Editing a nanobody against a DUF6950 family protein

The target is a DUF6950 family protein from Alphaproteobacteria: MLSYGERVAIAQAAVNKYSGRPFEWGRADCVRLAAFVLREAGRPVSLTKAGAYSTATGALRALKRAGFSTLPEAVSAHGLVEIAPAAAWPGDLMLLPQEGEGTWGGALVVRLTNGRALGFIDGVGAILQPSALVTAWRLG

The starting nanobody, numbered sequentially along its chain: QVQLQESGGGLVQAGGSLRLSCAASGSLLSFDYVGWYRQAPGKQREFVAISNKEGTDSAGSVKGRFTISRDNAKNTVYLQMNSLEPEDTAVYYCNVNRDVDRYWGQGTQVTVSA

A model of the two together, with the target as the first chain:
Amino acid sequence: MLSYGERVAIAQAAVNKYSGRPFEWGRADCVRLAAFVLREAGRPVSLTKAGAYSTATGALRALKRAGFSTLPEAVSAHGLVEIAPAAAWPGDLMLLPQEGEGTWGGALVVRLTNGRALGFIDGVGAILQPSALVTAWRLG
Amino acid sequence: QVQLQESGGGLVQAGGSLRLSCAASGSLLSFDYVGWYRQAPGKQREFVAISNKEGTDSAGSVKGRFTISRDNAKNTVYLQMNSLEPEDTAVYYCNVNRDVDRYWGQGTQVTVSA
Repeated sequence: MLSYGERVAIAQAAVNKYSGRPFEWGRADCVRLAAFVLREAGRPVSLTKAGAYSTATGALRALKRAGFSTLPEAVSAHGLVEIAPAAAWPGDLMLLPQEGEGTWGGALVVRLTNGRALGFIDGVGAILQPSALVTAWRLG
Repeated sequence: QVQLQESGGGLVQAGGSLRLSCAASGSLLSFDYVGWYRQAPGKQREFVAISNKEGTDSAGSVKGRFTISRDNAKNTVYLQMNSLEPEDTAVYYCNVNRDVDRYWGQGTQVTVSA
């Protein structure tokens, strides 16, 4: 069980690592952000089955190689309990609605304090105030 | 409210150089990061370069040719563009970010002729 202070520290570590960081498939994307947060919470995460990728198409192939059709499916398969977005605490993963015609199921972001989130916007990691959330998962 | 004013754009021949400037109305040290983006006709705005607490970085398409820098005393961000190519033709935008607030300039046109 993570304390509130531990959750805030994990969320801050994610901000420190990803805010202002340019997006890069397979090196700095929403999957890597989520994996970082999970590892900071002491959860084992291996991306070896997904393999390397450097494009959007490659990322979709990597998701399928790992056994999943969408990002929400992959998150739930890692044993995280799905929760209502309003119940999210700092450090919890959340899903923004899918923009455009993509097949990802949405974009993963990390809950921060004061209703904020950390995610990739316009090709760079940034803090945002989400206007809509599809779902969330309890970090631990 | 933060105001950003880009300058330094213009027409240049391929292989040439330009330096863009962006004057900010507030302290650059108050932002989480400062950066440059560009938008060519009919394309989406794309990342060009960023200056954050870990240093600087640039998009792969301009790496080695474009360098972001800043003068905190003058509250000004720069983009040095060398070895310009026609595909670099775009409107270039200065961008700063503080928490949930994102600020953009009005842009400066860069045109690279063959």

All structures and binding outcomes here are computed predictions, not measurements.

The first trial puts serine in place of the binder's Leu29, a CDR1 residue with no steady contact with the target. Predicted binding is essentially unchanged, and the starting sequence remains the working design. Serine makes no steady contact either, which probably explains the indifference.

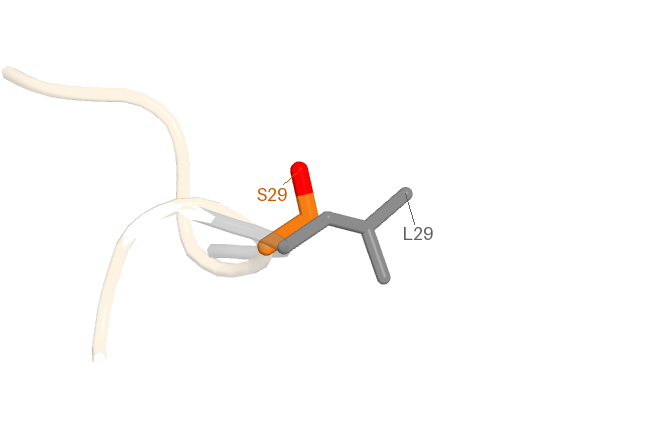
Serine in place of Leu29, with no target residue near enough to draw; close-ups show the old side chain gray, the new one orange and target residues blue. Each close-up shows one of several predicted models, with close polar atoms joined by dashes; the text goes by what most predictions agree on, which may be fewer bonds.

Trial 2 puts proline in place of Asp57 in CDR2, which rests against the target's Pro22. The modelled interface improves, and Pro57 enters the working design. Proline keeps that contact, and its nonpolar ring probably suits Pro22 better than a charged group does. Elsewhere, the binder's Tyr33 gains contact with the target's Ser19 and a hydrogen bond to the Gly125 backbone, while the binder's Ile50 loses touch with Gly20 and Pro22.

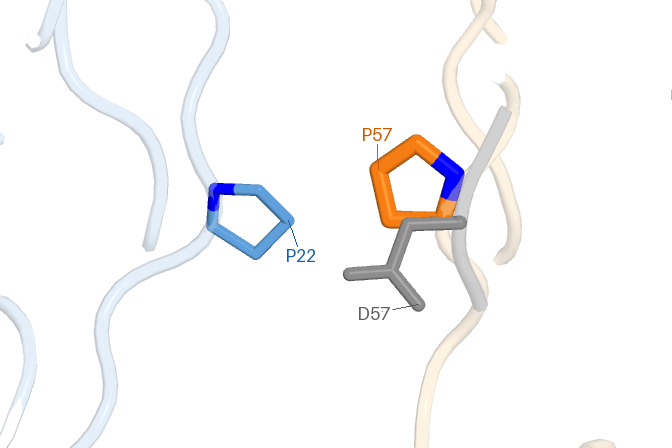
Proline in place of Asp57, with the target's Pro22.

Trial 3 tests arginine in place of Asn52, a CDR2 residue that touches the target's Gly20 and hydrogen-bonds to its backbone. The variant is expected to bind about as well, so Asn52 stays. Arginine bonds instead to the backbone of the target's Asn16, Lys17 and Ser19, and lies against Gly20 and Arg21. The cost of ordering a long, flexible side chain may offset its wider reach.

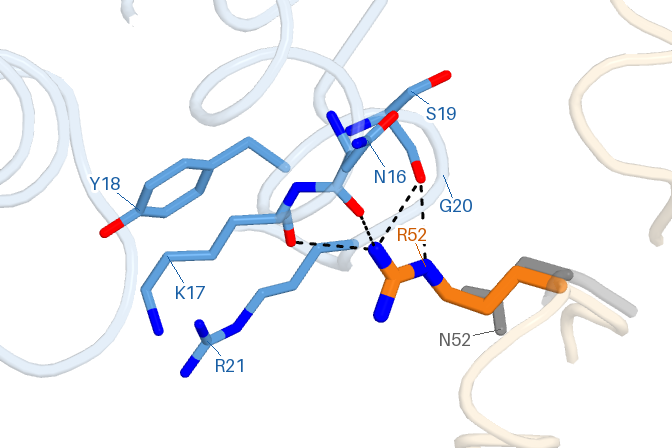
Arginine in place of Asn52, with the target's Asn16 through Arg21.

In trial 4, serine goes in place of Asp99 in CDR3, which forms a salt bridge with the target's Arg116. This is a far poorer predicted binder and is dropped. Serine still hydrogen-bonds to Arg116, but a neutral hydroxyl seems a weak substitute for a charge pair. The binder's Tyr33 and Phe47 also lose the target's Val124, and Tyr33 its bond to Gly125, although Ile50 and Asn52 gain contacts elsewhere.

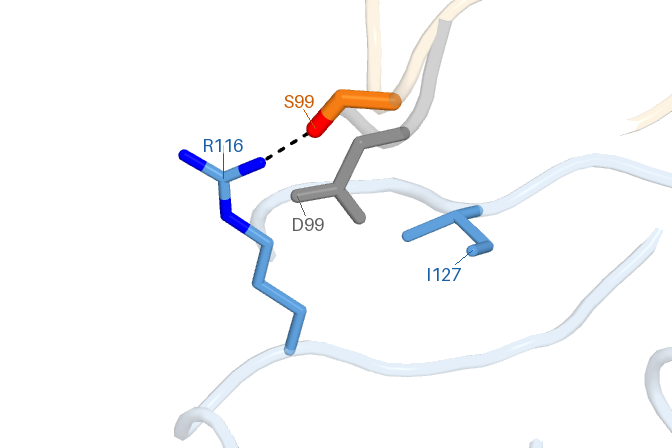
Serine in place of Asp99, with the target's Arg116 and Ile127.

Trial 5 puts phenylalanine in place of the same Asp99, the partner of Arg116. The edit is computed to be highly unfavorable and is discarded. No reliable binding arrangement emerges, so new contacts cannot be read. Serine and phenylalanine both lack the negative charge, which suggests that the charge is what matters.

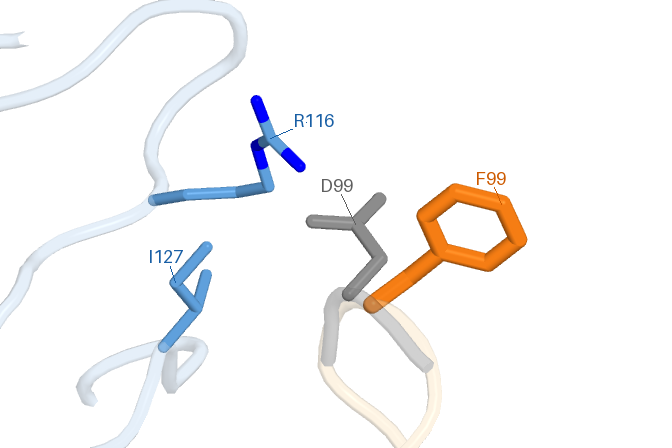
Phenylalanine in place of Asp99, with the target's Arg116 and Ile127.

Trial 6 tries threonine in place of Tyr33 in CDR1, which touches the target's Ser19, Gly20 and Val124 and bonds to the Gly125 backbone. The modelled interface deteriorates sharply, and Tyr33 stays. The nanobody's placement becomes uncertain. Threonine is probably too short to span these two stretches of the target.

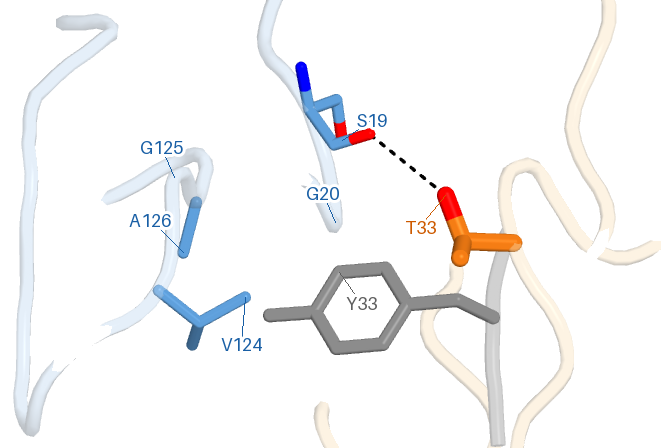
Threonine in place of Tyr33, with the target's Ser19, Gly20 and Val124 through Ala126.

Trial 7 puts aspartate in place of Tyr33, at that same junction between Gly20 and Gly125. A much weaker binder is expected, and the edit is rejected. Again the complex cannot be modelled with confidence. Aspartate is also short, and its charge is likely ill suited to backbone carbonyls and a nonpolar valine.

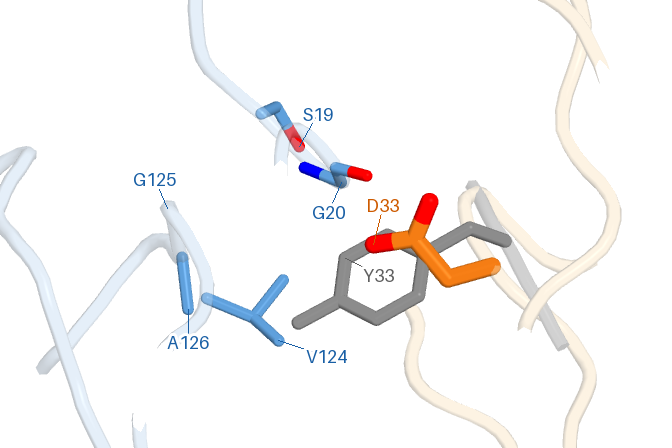
Aspartate in place of Tyr33, laid onto the earlier design's pose, with the target's Ser19, Gly20 and Val124 through Ala126.

Trial 8 introduces tryptophan in place of Ile50, a CDR2 residue touching the target's Val124. The result is a far poorer predicted binder, so it is set aside. With no dependable structure to inspect, the plausible explanation is that the large ring system does not fit.

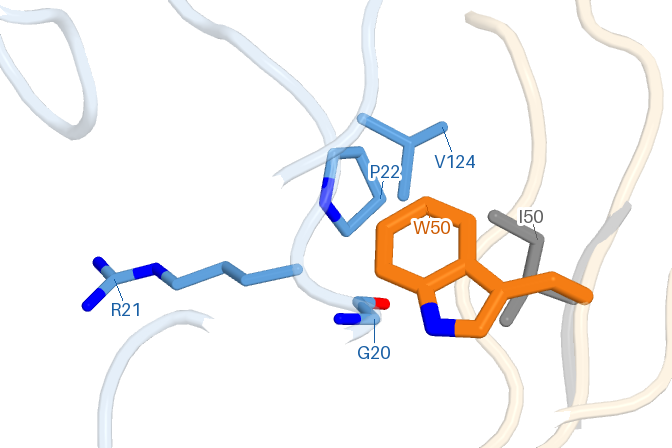
Tryptophan in place of Ile50, laid onto the earlier design's pose, with the target's Gly20 through Pro22 and Val124.

Trial 9 has leucine in place of Ile50, the neighbor of Val124. The modelled interface is about as good as before, and the working design is unchanged. Leucine keeps Val124 and adds Gly20, while the binder's Tyr33 loses Ser19. Side chains of equal size and similar chemistry appear interchangeable here.

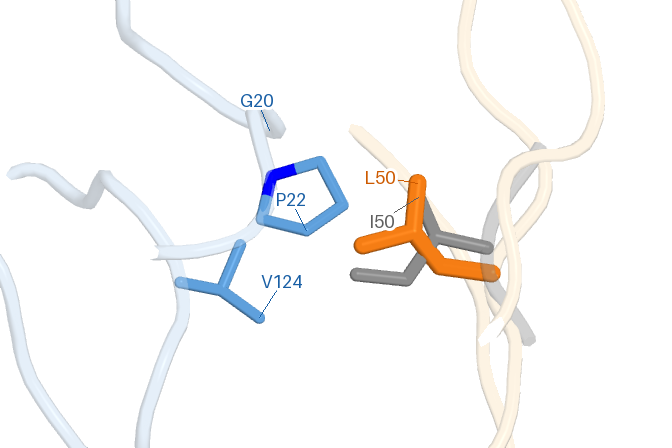
Leucine in place of Ile50, with the target's Gly20, Pro22 and Val124.

Trial 10 puts valine in place of Ile50, again beside Val124. The edit is computed to be favorable, and Val50 joins Pro57 in the working design. Valine touches the target's Pro22 rather than Val124, while the binder's Tyr33 gains contact with Ala126 and loses its bond to Gly125. Taken with tryptophan and leucine, this suggests a tight space where a smaller nonpolar group lets the surfaces settle together.

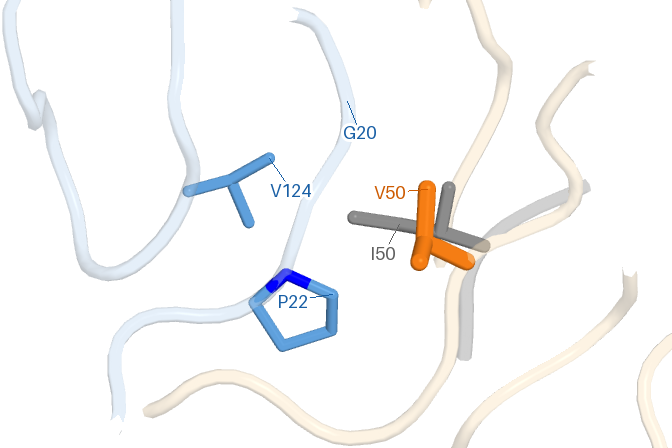
Valine in place of Ile50, with the target's Gly20, Pro22 and Val124.

Trial 11 tests leucine in place of Asn52, which bonds to the target's Gly20 backbone. The modelled interface deteriorates severely, and Asn52 is kept. The prediction settles on no trustworthy arrangement. Unlike asparagine and arginine, leucine has no side-chain hydrogen-bond donor and would probably leave the target's backbone without a partner.

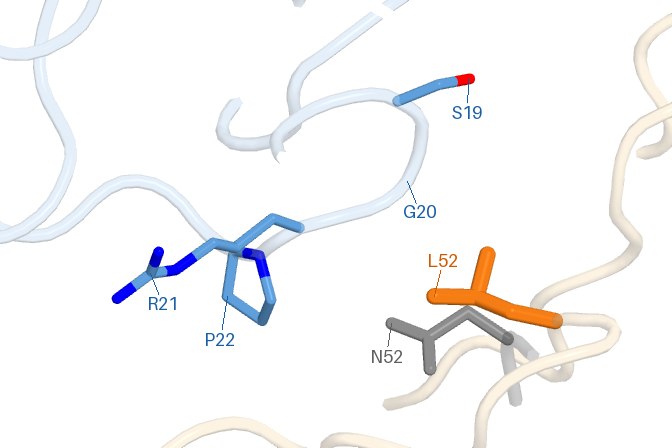
Leucine in place of Asn52, with the target's Ser19 through Pro22.

Trial 12 places leucine in place of Tyr33, now touching the target's Ser19, Gly20, Val124 and Ala126. This variant is a poorer predicted binder and is not kept. Leucine reaches only Gly20; the binder's Tyr37 also loses its bond to the Asp122 backbone, and Val50 loses Pro22. Lacking a flat ring and a polar group, leucine apparently cannot bridge the site.

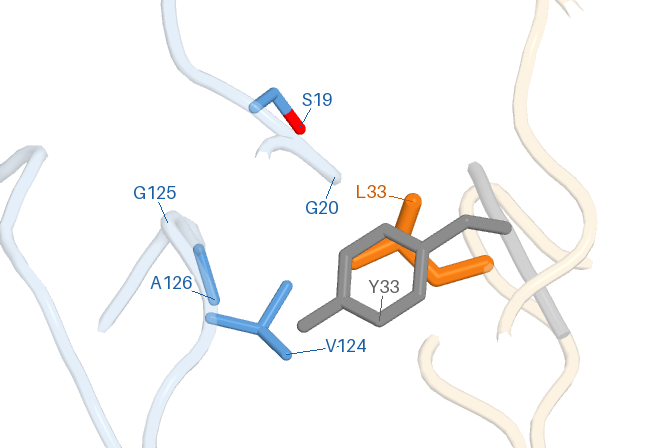
Leucine in place of Tyr33, with the target's Ser19, Gly20 and Val124 through Ala126.

In trial 13, glutamate stands in place of Asn52, the partner of Gly20. The edit is computed to be strongly unfavorable and is dropped. No credible complex is predicted. Charged glutamate accepts hydrogen bonds but cannot donate them, which fits the idea that this target loop needs a donor.

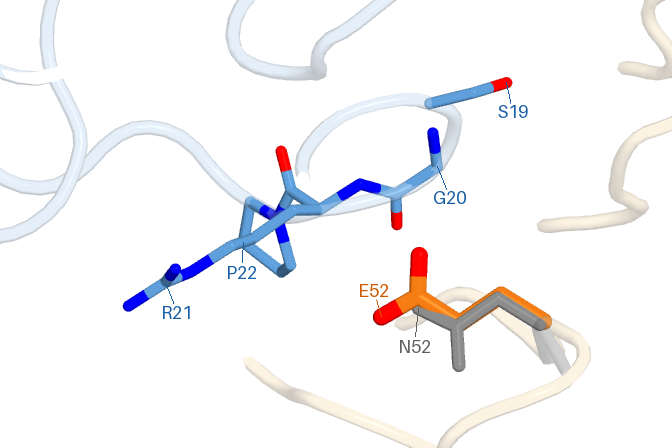
Glutamate in place of Asn52, laid onto the earlier design's pose, with the target's Ser19 through Pro22.

Trial 14 puts alanine in place of Pro57, which lies against the target's Pro22. The variant is expected to be a weaker binder, so proline stays. Alanine still touches Pro22, so the contacts alone do not explain the loss. Proline's larger surface or rigid backbone may matter beyond simply removing the original aspartate's charge.

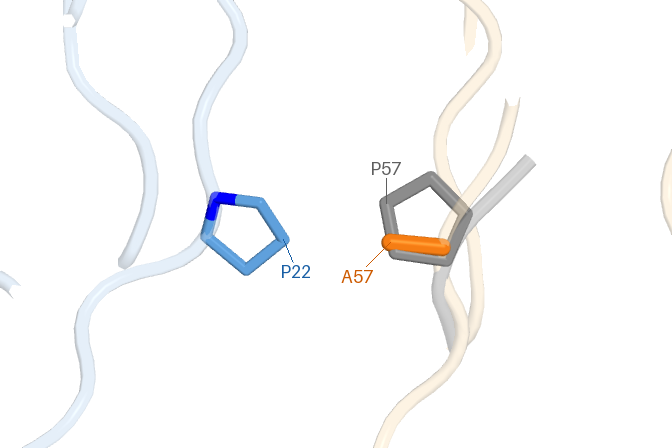
Alanine in place of Pro57, with the target's Pro22.

Trial 15 revisits arginine in place of Asn52, the residue bonded to Gly20, now with Val50 present. Predicted binding holds level, and asparagine remains. Arginine bonds to the backbone of the target's Lys17 and Ser19 and touches Gly20 and Arg21. Once more, a different donor seems tolerated without being an advantage.

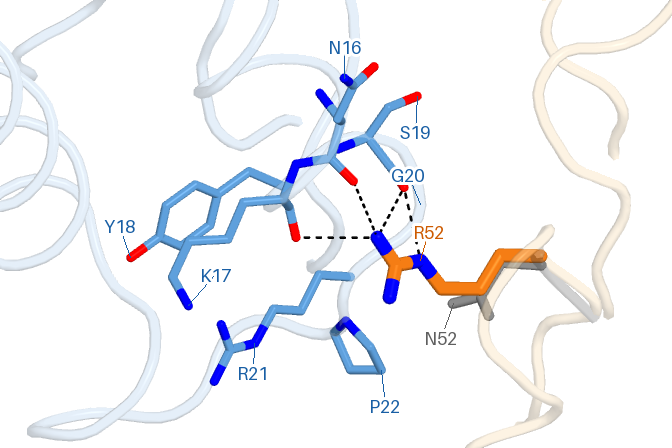
Arginine in place of Asn52, with the target's Asn16 through Pro22.

Trial 16 tries tyrosine in place of Arg102 in CDR3, which touches the target's Ile121 and forms a salt bridge with Asp122. A far weaker binder is expected, and Arg102 is retained. The binding position is no longer clear. Losing the charge pair is the likely cause, though a single substitution cannot separate charge from shape.

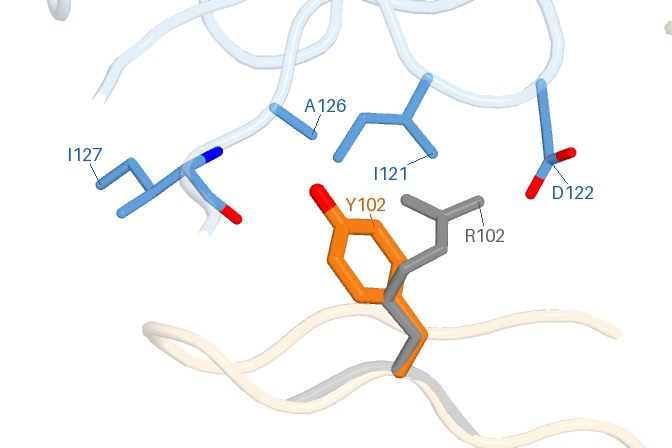
Tyrosine in place of Arg102, laid onto the earlier design's pose, with the target's Ile121, Asp122, Ala126 and Ile127.

Trial 17 puts histidine in place of Tyr33, which contacts the target's Ser19, Gly20, Val124 and Ala126. The modelled interface improves, and His33 enters the working design. Histidine touches Gly20 and hydrogen-bonds to the backbones of Gly20 and Gly125. Its compact polar ring seems to link these stretches well enough to outweigh tyrosine's other contacts and the lost contact between the binder's Val100 and the target's Ile127.

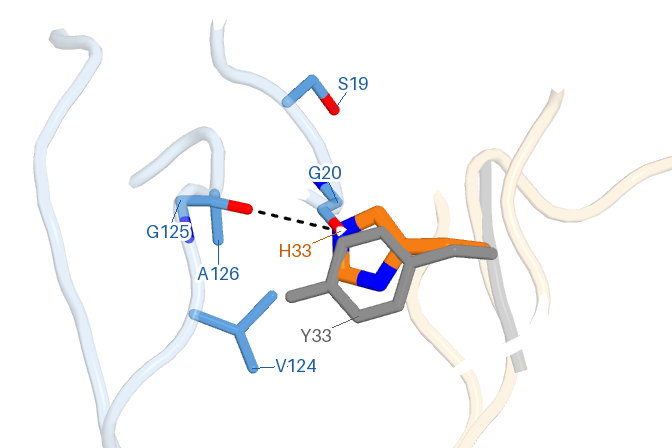
Histidine in place of Tyr33, with the target's Ser19, Gly20 and Val124 through Ala126.

The best design carries His33, Val50 and Pro57, has a confidently modelled interface, and is a far better predicted binder than the start: QVQLQESGGGLVQAGGSLRLSCAASGSLLSFDHVGWYRQAPGKQREFVAVSNKEGTPSAGSVKGRFTISRDNAKNTVYLQMNSLEPEDTAVYYCNVNRDVDRYWGQGTQVTVSA

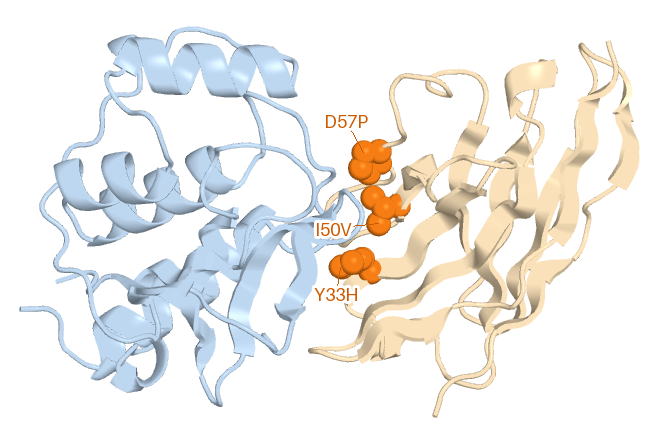
The final complex, with the target pale blue, the binder pale orange and side chains that differ from the start as orange spheres.

Against this target, the predictions favor polar partners for exposed backbone. Binder position 33 does best with a ring that can hydrogen-bond, histidine above tyrosine, between the target's Gly20 and Gly125. Position 52 needs a donor, asparagine or arginine, for the loop around Gly20. Beside the target's Pro22, they favor a small nonpolar valine at 50 and proline at 57.

They also favor keeping the binder's Asp99 opposite Arg116 and its Arg102 opposite Asp122. Other binder residues contribute modelled contacts but were never varied: Tyr37 and Arg45 with Asp122, Phe47 with Pro22 and Val124, Lys53 with Asn16, and Val100 with Arg116, Leu128 and Gln129. The predictions argue against short or purely aliphatic side chains at 33, bulk at 50, nonpolar or acidic residues at 52, and removing the charge at 99 or 102.